# Shaping a minibinder against a zinc-ribbon protein

The target is a transposase zinc-ribbon domain-containing protein from Bacteroidales, and the sequence shown may be just one domain of it.

Target sequence: MYEDIVDYDDFSERVGSENDILDLIYNEIWKRTYCPKCERFNTHSRSKYASKNILCHHCSIQWSILQETIFFKTRIDLVKWSYVIYAISFYPRKVSVKWLMTELKINSYNTVWHMANKVKTVANHSPKDKCIFRELEKIFRRHRFI

The site combines helices and loops. The target's helices contribute Glu28, Ile29, Pro127, Lys128, Lys130, Cys131 and Arg134, and its loops contribute Arg32, Thr33, Tyr34, Glu39, Phe41 and Asn42. A 70-residue minibinder faces them with its third and fourth helices.

Starting binder: DKEFERLYREVARALERGDDKRAKRALKELAREAKKKPGKSYRAVQQTINALWMKGNKELQDLFYDLLEQ

Backbone model:
Amino acid sequence: MYEDIVDYDDFSERVGSENDILDLIYNEIWKRTYCPKCERFNTHSRSKYASKNILCHHCSIQWSILQETIFFKTRIDLVKWSYVIYAISFYPRKVSVKWLMTELKINSYNTVWHMANKVKTVANHSPKDKCIFRELEKIFRRHRFI
Amino acid sequence: DKEFERLYREVARALERGDDKRAKRALKELAREAKKKPGKSYRAVQQTINALWMKGNKELQDLFYDLLEQ
Repeated sequence: MYEDIVDYDDFSERVGSENDILDLIYNEIWKRTYCPKCERFNTHSRSKYASKNILCHHCSIQWSILQETIFFKTRIDLVKWSYVIYAISFYPRKVSVKWLMTELKINSYNTVWHMANKVKTVANHSPKDKCIFRELEKIFRRHRFI
Repeated sequence: DKEFERLYREVARALERGDDKRAKRALKELAREAKKKPGKSYRAVQQTINALWMKGNKELQDLFYDLLEQ
């Protein structure tokens, strides 16, 4: 239960790529839902050309896999986001913004501060965020990070 | 769209009380009616999915998705 925090290099190697995280979000959140415009069930899939988008095959609109999540409009790799979630949620007394900046090689204090605050502040968590956090926790437990 | 609002409220109440038996029954009824009237059910189905995500009950989530796919 009191495992040492895993460093980001080891974490990212075992968790996977940003595309794997996008697949997770798509499969758990969007795959079995309605198109937000035409309101038809199961008419969409991940876009082949815009890797963070979903395409409706009935009405041709696209929308972001990250819509209504704390990741919306992020320019930061989702594996780094997953690490912030991991570190803040399970090792809050061991990490600081400056520590995370070094670990993730992100030179902007404000960027990491906002990421950490979005994760810490439960009021910012949508139903989609709750789902994603649970699925990520399953991954963390599978790899014995926690 | 008062019918679907009522159906959603039945689901929401059952989830709030932790009454899994009533929740399963309410989910089955909502899914059945949603398939009959897909254009009118969109909001209620999405609200139900959101409520299931907030609660974190995987068994009920999987049940509802399976019912919608039938």

Every complex described here is a model, and every binding outcome is a prediction drawn from those models, not a measurement. Each round changes the binder and compares the result with the baseline, the best design so far.

## Aromatic loop residues and the helical patch

Round 1. What does L68F do in the binder's helix 4?

Prediction: It is expected to hurt. Binder Leu68 packs against target Phe41, whereas the variant cannot be placed reliably on the target. A rigid ring may fit this spot less well than leucine does. Leu68 stays.

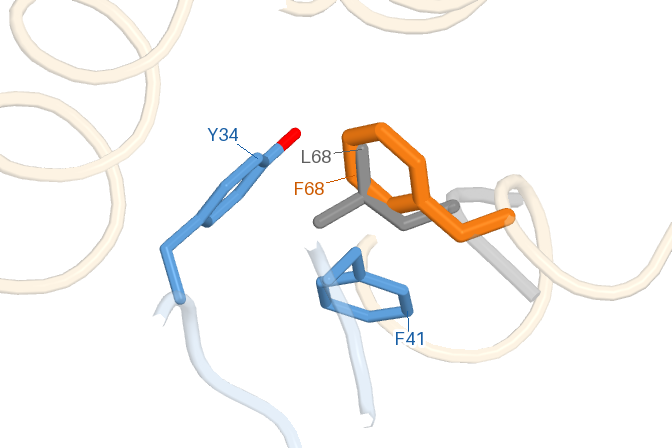
L68F is overlaid on the baseline pose, with the old side chain gray, the new one orange, and target Tyr34 and Phe41 blue. The close-ups each come from a single predicted structure, whose polar contacts are dashed; a bond that most other predictions lack is treated as absent in the text.

Round 2. How does W53D, in helix 3, fare?

Prediction: It underperforms in silico and is dropped. Binder Trp53 lies against target Ile29, Pro127, Lys128 and Cys131, and its backbone hydrogen-bonds to Arg134. The variant has no dependable pose, plausibly because a short, charged side chain suits this largely nonpolar patch poorly.

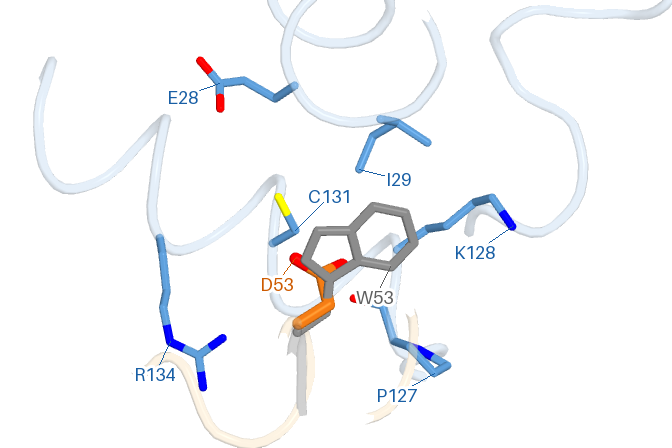
W53D is overlaid on the baseline pose near target Ile29, Pro127 and Cys131.

Round 3. What happens when Y42V and G56A come together?

Prediction: The pair is disfavored by the calculation and set aside. Binder Tyr42, in helix 3, rests on target Tyr34 and Glu39, while loop residue Gly56 only grazes Arg134. The variant's placement is uncertain. Valine may be too short, or the loop may need glycine's flexibility.

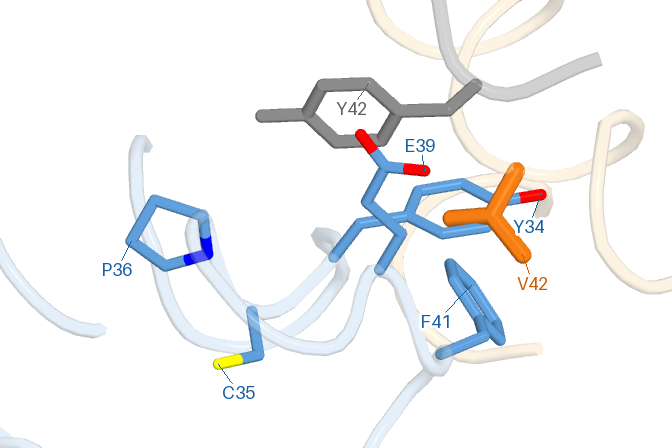
Y42V is overlaid on the baseline pose beside target Tyr34, Glu39 and Phe41.

Round 4. What is the effect of W53L?

Prediction: It is predicted to strengthen binding and becomes the baseline. Leucine keeps tryptophan's contacts with target Pro127 and Cys131 and the backbone bond to Arg134, but loses Ile29 and Lys128. Elsewhere, binder Asp62 gains a salt bridge to target Arg32, and binder Lys58 no longer sits near the like-charged target Lys138. A smaller nonpolar residue may let the helices settle better.

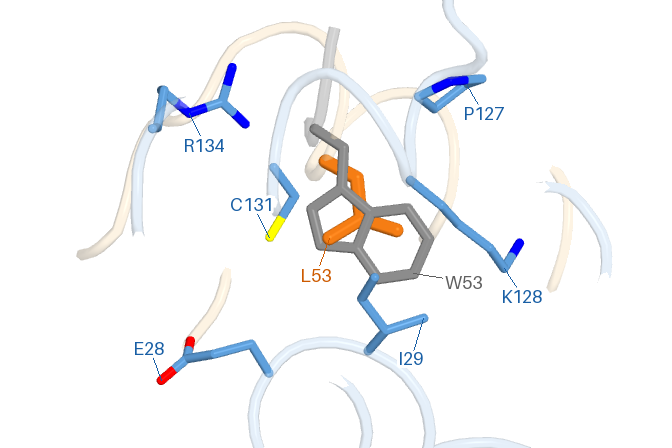
W53L is shown with target Ile29, Pro127, Cys131 and Arg134.

## Charged residues around the site

Round 5. How do K55L and E69D affect the design?

Prediction: They are expected to hurt badly, so neither is kept. Binder Lys55, in helix 3, hardly reaches target Arg134. Binder Glu69, in helix 4, forms a salt bridge with target Arg32 and packs on Phe41. With no trustworthy pose for the variant, the cause is unclear.

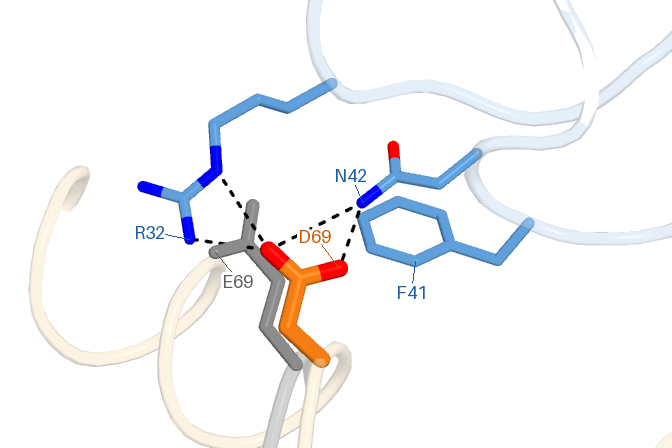
E69D is shown near target Arg32, Phe41 and Asn42.

Round 6. What follows from Q46R and N50D, both in helix 3?

Prediction: The pair outperforms the baseline in silico and is carried forward. Binder Gln46 only brushes target Tyr34, but Arg46 forms a salt bridge with target Glu68. Binder Asp50 stays against target Pro127 and turns asparagine's hydrogen bond to Lys128 into a salt bridge. Binder Tyr65 gains contact with target Thr33, while binder Val45 leaves Tyr34. Charge pairing probably contributes, though neither change is tested alone.

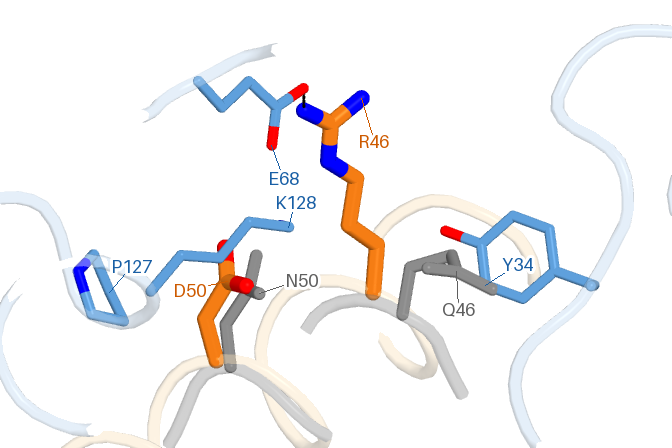
Q46R and N50D are shown with target Tyr34, Glu68, Pro127 and Lys128.

Round 7. Where do I49L and E69K lead?

Prediction: They are predicted to weaken binding greatly and are discarded. In helix 3, Ile49 packs on target Tyr34, whereas leucine merely skims Arg32 and Thr33. Lys69 loses glutamate's salt bridge to target Arg32 and scarcely meets Phe41 and Asn42. Binder Asp66 loses its Arg32 bridge too. Poorer packing, charge repulsion or both could be responsible.

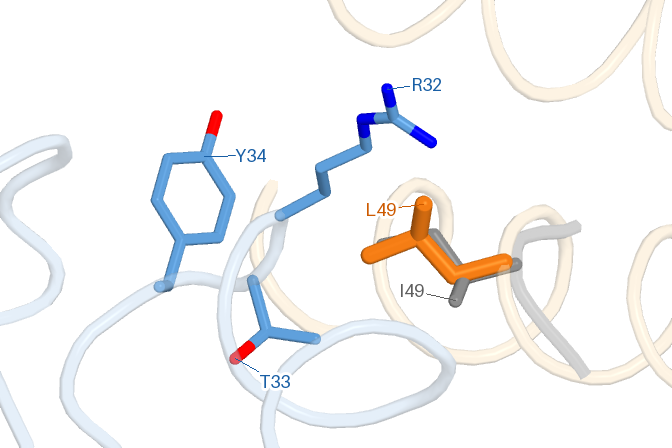
I49L is shown beside target Arg32, Thr33 and Tyr34.

Round 8. What about K55P with K58R?

Prediction: The calculation strongly disfavors them, and the baseline stands. Binder Lys55 has little contact with target Arg134, while Lys58, in helix 4, now forms a salt bridge with target Glu28. No reliable pose emerges. Arginine preserves the charge and proline can disrupt a helix, so proline is a plausible but unproven culprit.

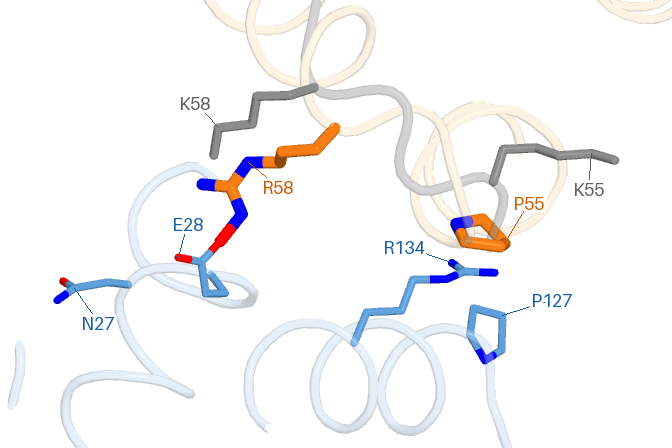
K55P and K58R are shown with target Glu28, Pro127 and Arg134.

## The Tyr34 and Phe41 surface and its neighbors

Round 9. How does L68Y compare with the baseline?

Prediction: It underperforms by a wide margin in silico, so Leu68 remains. Tyrosine keeps leucine's contact with target Phe41 and adds packing and a hydrogen bond to Tyr34. Binder Val45 and Tyr65 also gain contacts. However, binder Asp66 and Glu69 both lose their salt bridges to target Arg32, and Tyr65 leaves Thr33. The larger ring may shift helix 4, costing more than the new contacts provide.

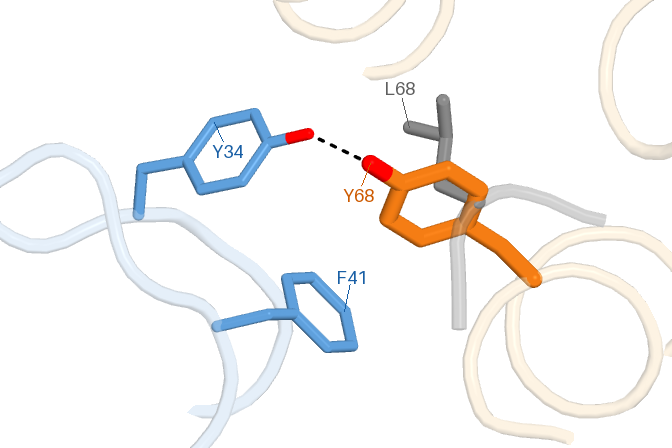
L68Y is shown beside target Tyr34 and Phe41.

Round 10. What do Y42L and M54Y bring to helix 3?

Prediction: They are expected to help, and both join the baseline. Like the residues they replace, Leu42 packs on target Tyr34 and Glu39, and Tyr54 packs on Pro127 and Lys130 with a backbone bond to Arg134. Binder Arg46 gains a hydrogen bond to target Tyr34, but such similar contacts explain little of the gain.

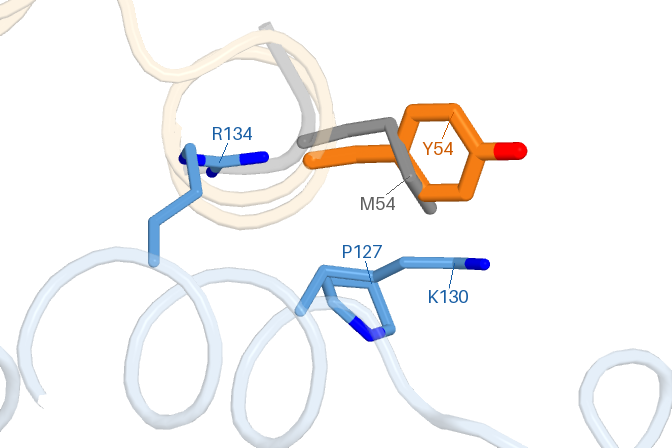
M54Y is shown with target Pro127, Lys130 and Arg134.

Round 11. What comes of D62M and L68A in helix 4?

Prediction: A large loss of binding is predicted, and both are rejected. Met62 stays near target Arg32 but cannot form aspartate's salt bridge. Ala68 still touches target Phe41, with less surface than leucine offers. Binder Asp66 and Glu69 also lose their Arg32 bridges, and Tyr65 loses Thr33, suggesting that the effect spreads along the helix.

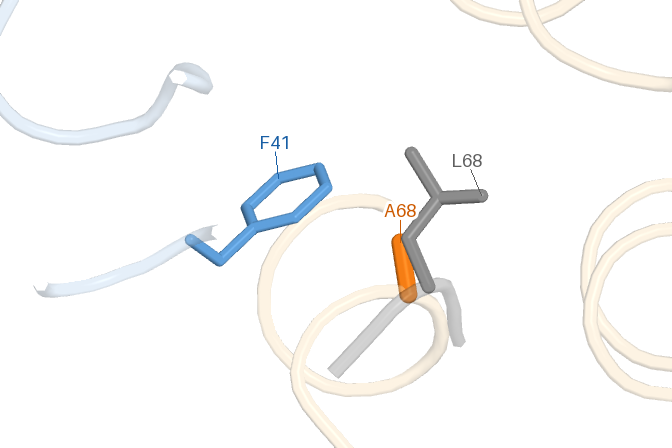
L68A is shown next to target Phe41.

Round 12. How do L42M and E69D perform together?

Prediction: The calculation favors this pair, which is kept. Met42 retains leucine's contacts with target Tyr34 and Glu39 and also reaches Phe41. Asp69 preserves the Arg32 salt bridge and adds a hydrogen bond to target Asn42. Binder Ile49 gains target Phe41, and binder Arg46 trades its Tyr34 hydrogen bond for a salt bridge with Glu39, although binder Asp62 loses Arg32. Evidently E69D, also present in round 5, is tolerated in this setting.

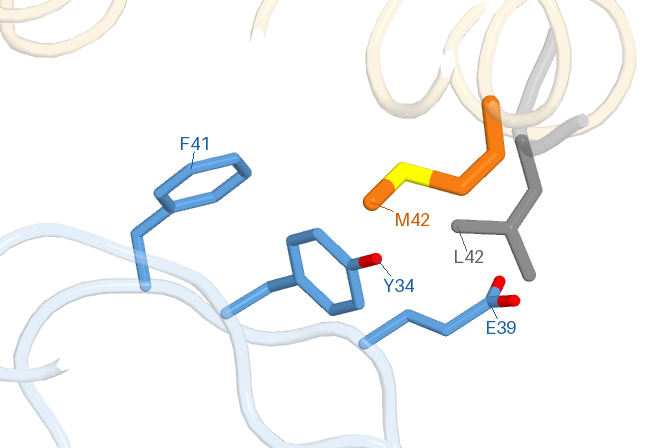
L42M is shown with target Tyr34, Glu39 and Phe41.

## The contact faces of helices 3 and 4

Round 13. What results from L53F and Y65F?

Prediction: They are expected to hurt considerably and are not adopted. Binder Leu53 by now touches target Ile29, Pro127, Lys128 and Cys131. Phenylalanine keeps these contacts but loses the backbone bond to Arg134. In helix 4, Phe65 keeps tyrosine's contacts with target Arg32 and Thr33 but loses Phe41. Either loss might matter.

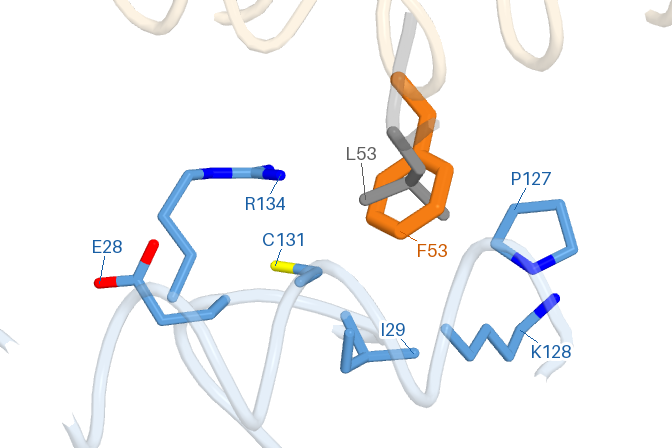
L53F is shown with target Ile29, Pro127, Cys131 and Arg134.

Round 14. How does the binder respond to I49E and L68F?

Prediction: The variant falls far behind in silico and is dropped. Binder Ile49 packs on target Tyr34 and Phe41, and Leu68 on Phe41, but the variant has no credible pose. L68F alone is disfavored in round 1, and a charge against these aromatic rings may add a further penalty.

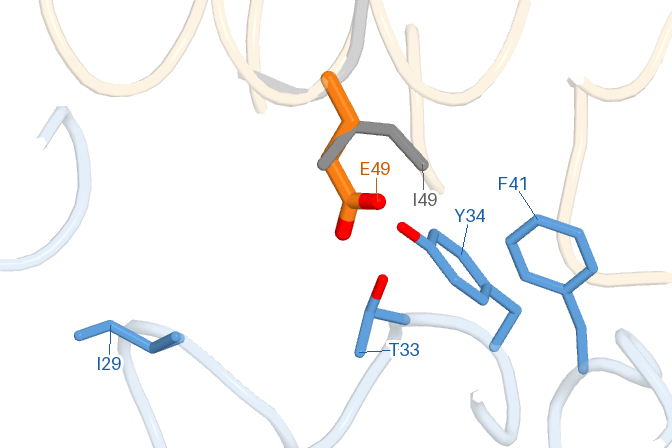
I49E is overlaid on the baseline pose near target Tyr34 and Phe41.

Round 15. What do R46E and L53R do?

Prediction: They are predicted to weaken binding sharply, leaving the baseline unchanged. The variant's placement is unreliable. Glu46 would put a negative charge where arginine pairs with target Glu39. Arg53 would put a positive one in leucine's nonpolar patch, near target Lys128 and Arg134.

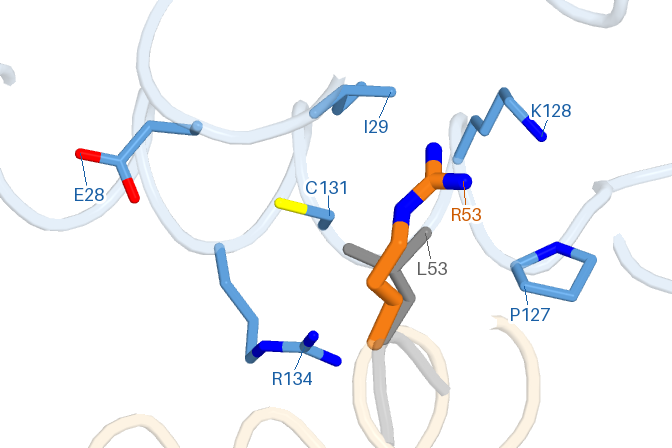
L53R is overlaid on the baseline pose near target Pro127, Lys128 and Arg134.

Round 16. And L53D by itself?

Prediction: It is heavily disfavored by the calculation, so Leu53 stays. As in round 2, no convincing pose appears. Despite the positive target residues nearby, aspartate seems unable to replace nonpolar packing on Ile29, Pro127 and Cys131.

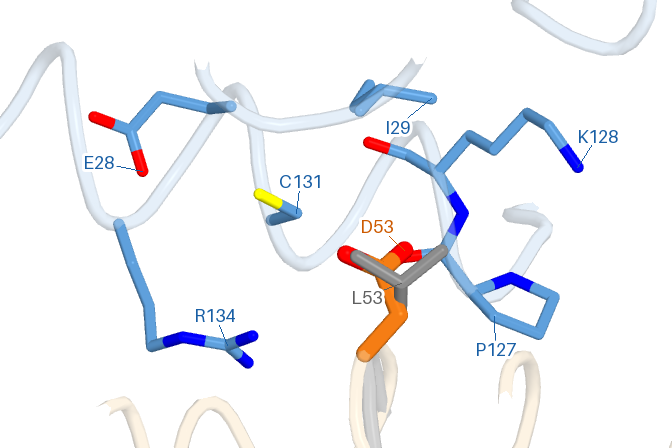
L53D is overlaid on the baseline pose near target Ile29, Pro127 and Cys131.

Round 17. What is the outcome of K55R with G56K?

Prediction: Much weaker binding is expected, and neither is retained. Binder Lys55 and Gly56 make only glancing contact with target Arg134, so the old contacts do not explain why the variant lacks a reliable pose. Added positive charge or a distorted binder loop could be involved.

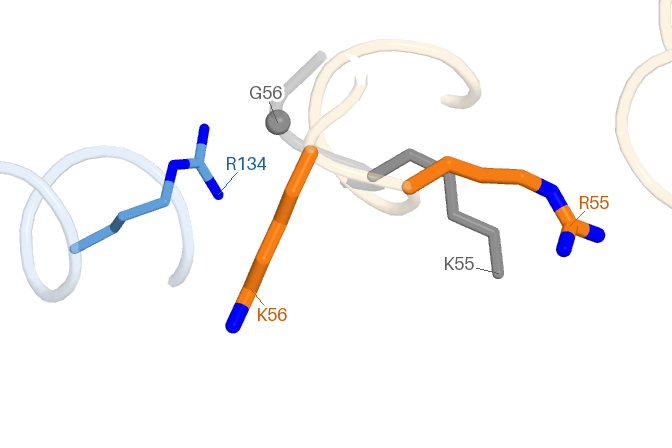
K55R and G56K are shown near target Arg134.

Round 18. How do M42N and Y65Q fare?

Prediction: They underperform severely in silico and are left out. Binder Met42 covers target Tyr34, Glu39 and Phe41, while Tyr65 covers Arg32, Thr33 and Phe41. The variant cannot be placed with confidence, perhaps because polar amides replace these packing surfaces poorly.

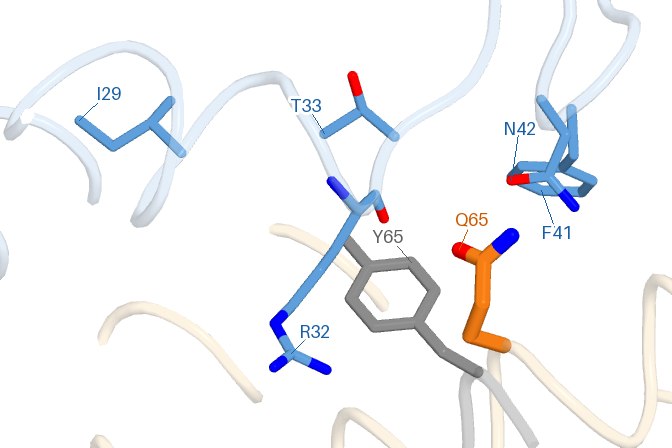
Y65Q is shown with target Arg32, Thr33, Phe41 and Asn42.

## What this target wants

The best design comes from round 12 and carries Y42M, Q46R, N50D, W53L, M54Y and E69D. It is predicted to bind far better than the starting binder, and its modeled interface is confident.

Final binder: DKEFERLYREVARALERGDDKRAKRALKELAREAKKKPGKSMRAVRQTIDALLYKGNKELQDLFYDLLDQ

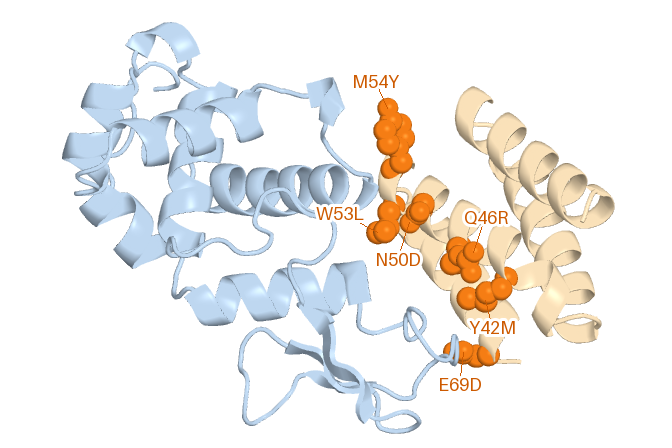
The whole final complex shows the target in pale blue, the binder in pale orange, and side chains that differ from the start as orange spheres.

The predictions favor nonpolar packing in two areas. On the target's helical patch around Pro127 and Cys131, binder position 53 does best with leucine among the residues tried, flanked by Asp50 and Tyr54 against Pro127. The backbones of binder residues 53 and 54 hydrogen-bond to target Arg134. On the target's loop surface, binder Met42 and Ile49 cover Tyr34 and Phe41, with Tyr65 and Leu68 also meeting Phe41.

Around this packing, the favored design matches charges. Binder Arg46 pairs with target Glu39, binder Lys58 with target Glu28, and binder Asp66 and Asp69 with target Arg32. Asp50's earlier bridge to target Lys128 is absent from the final model.

The calculations argue against aspartate at binder position 53 and aromatic rings at 68. Less certainly, because the changes come in pairs, they disfavor charge reversal at 46 or 69, arginine or phenylalanine at 53, polar replacements at 42, 49 or 65, alanine at 68, and substitutions at Lys55 or Gly56.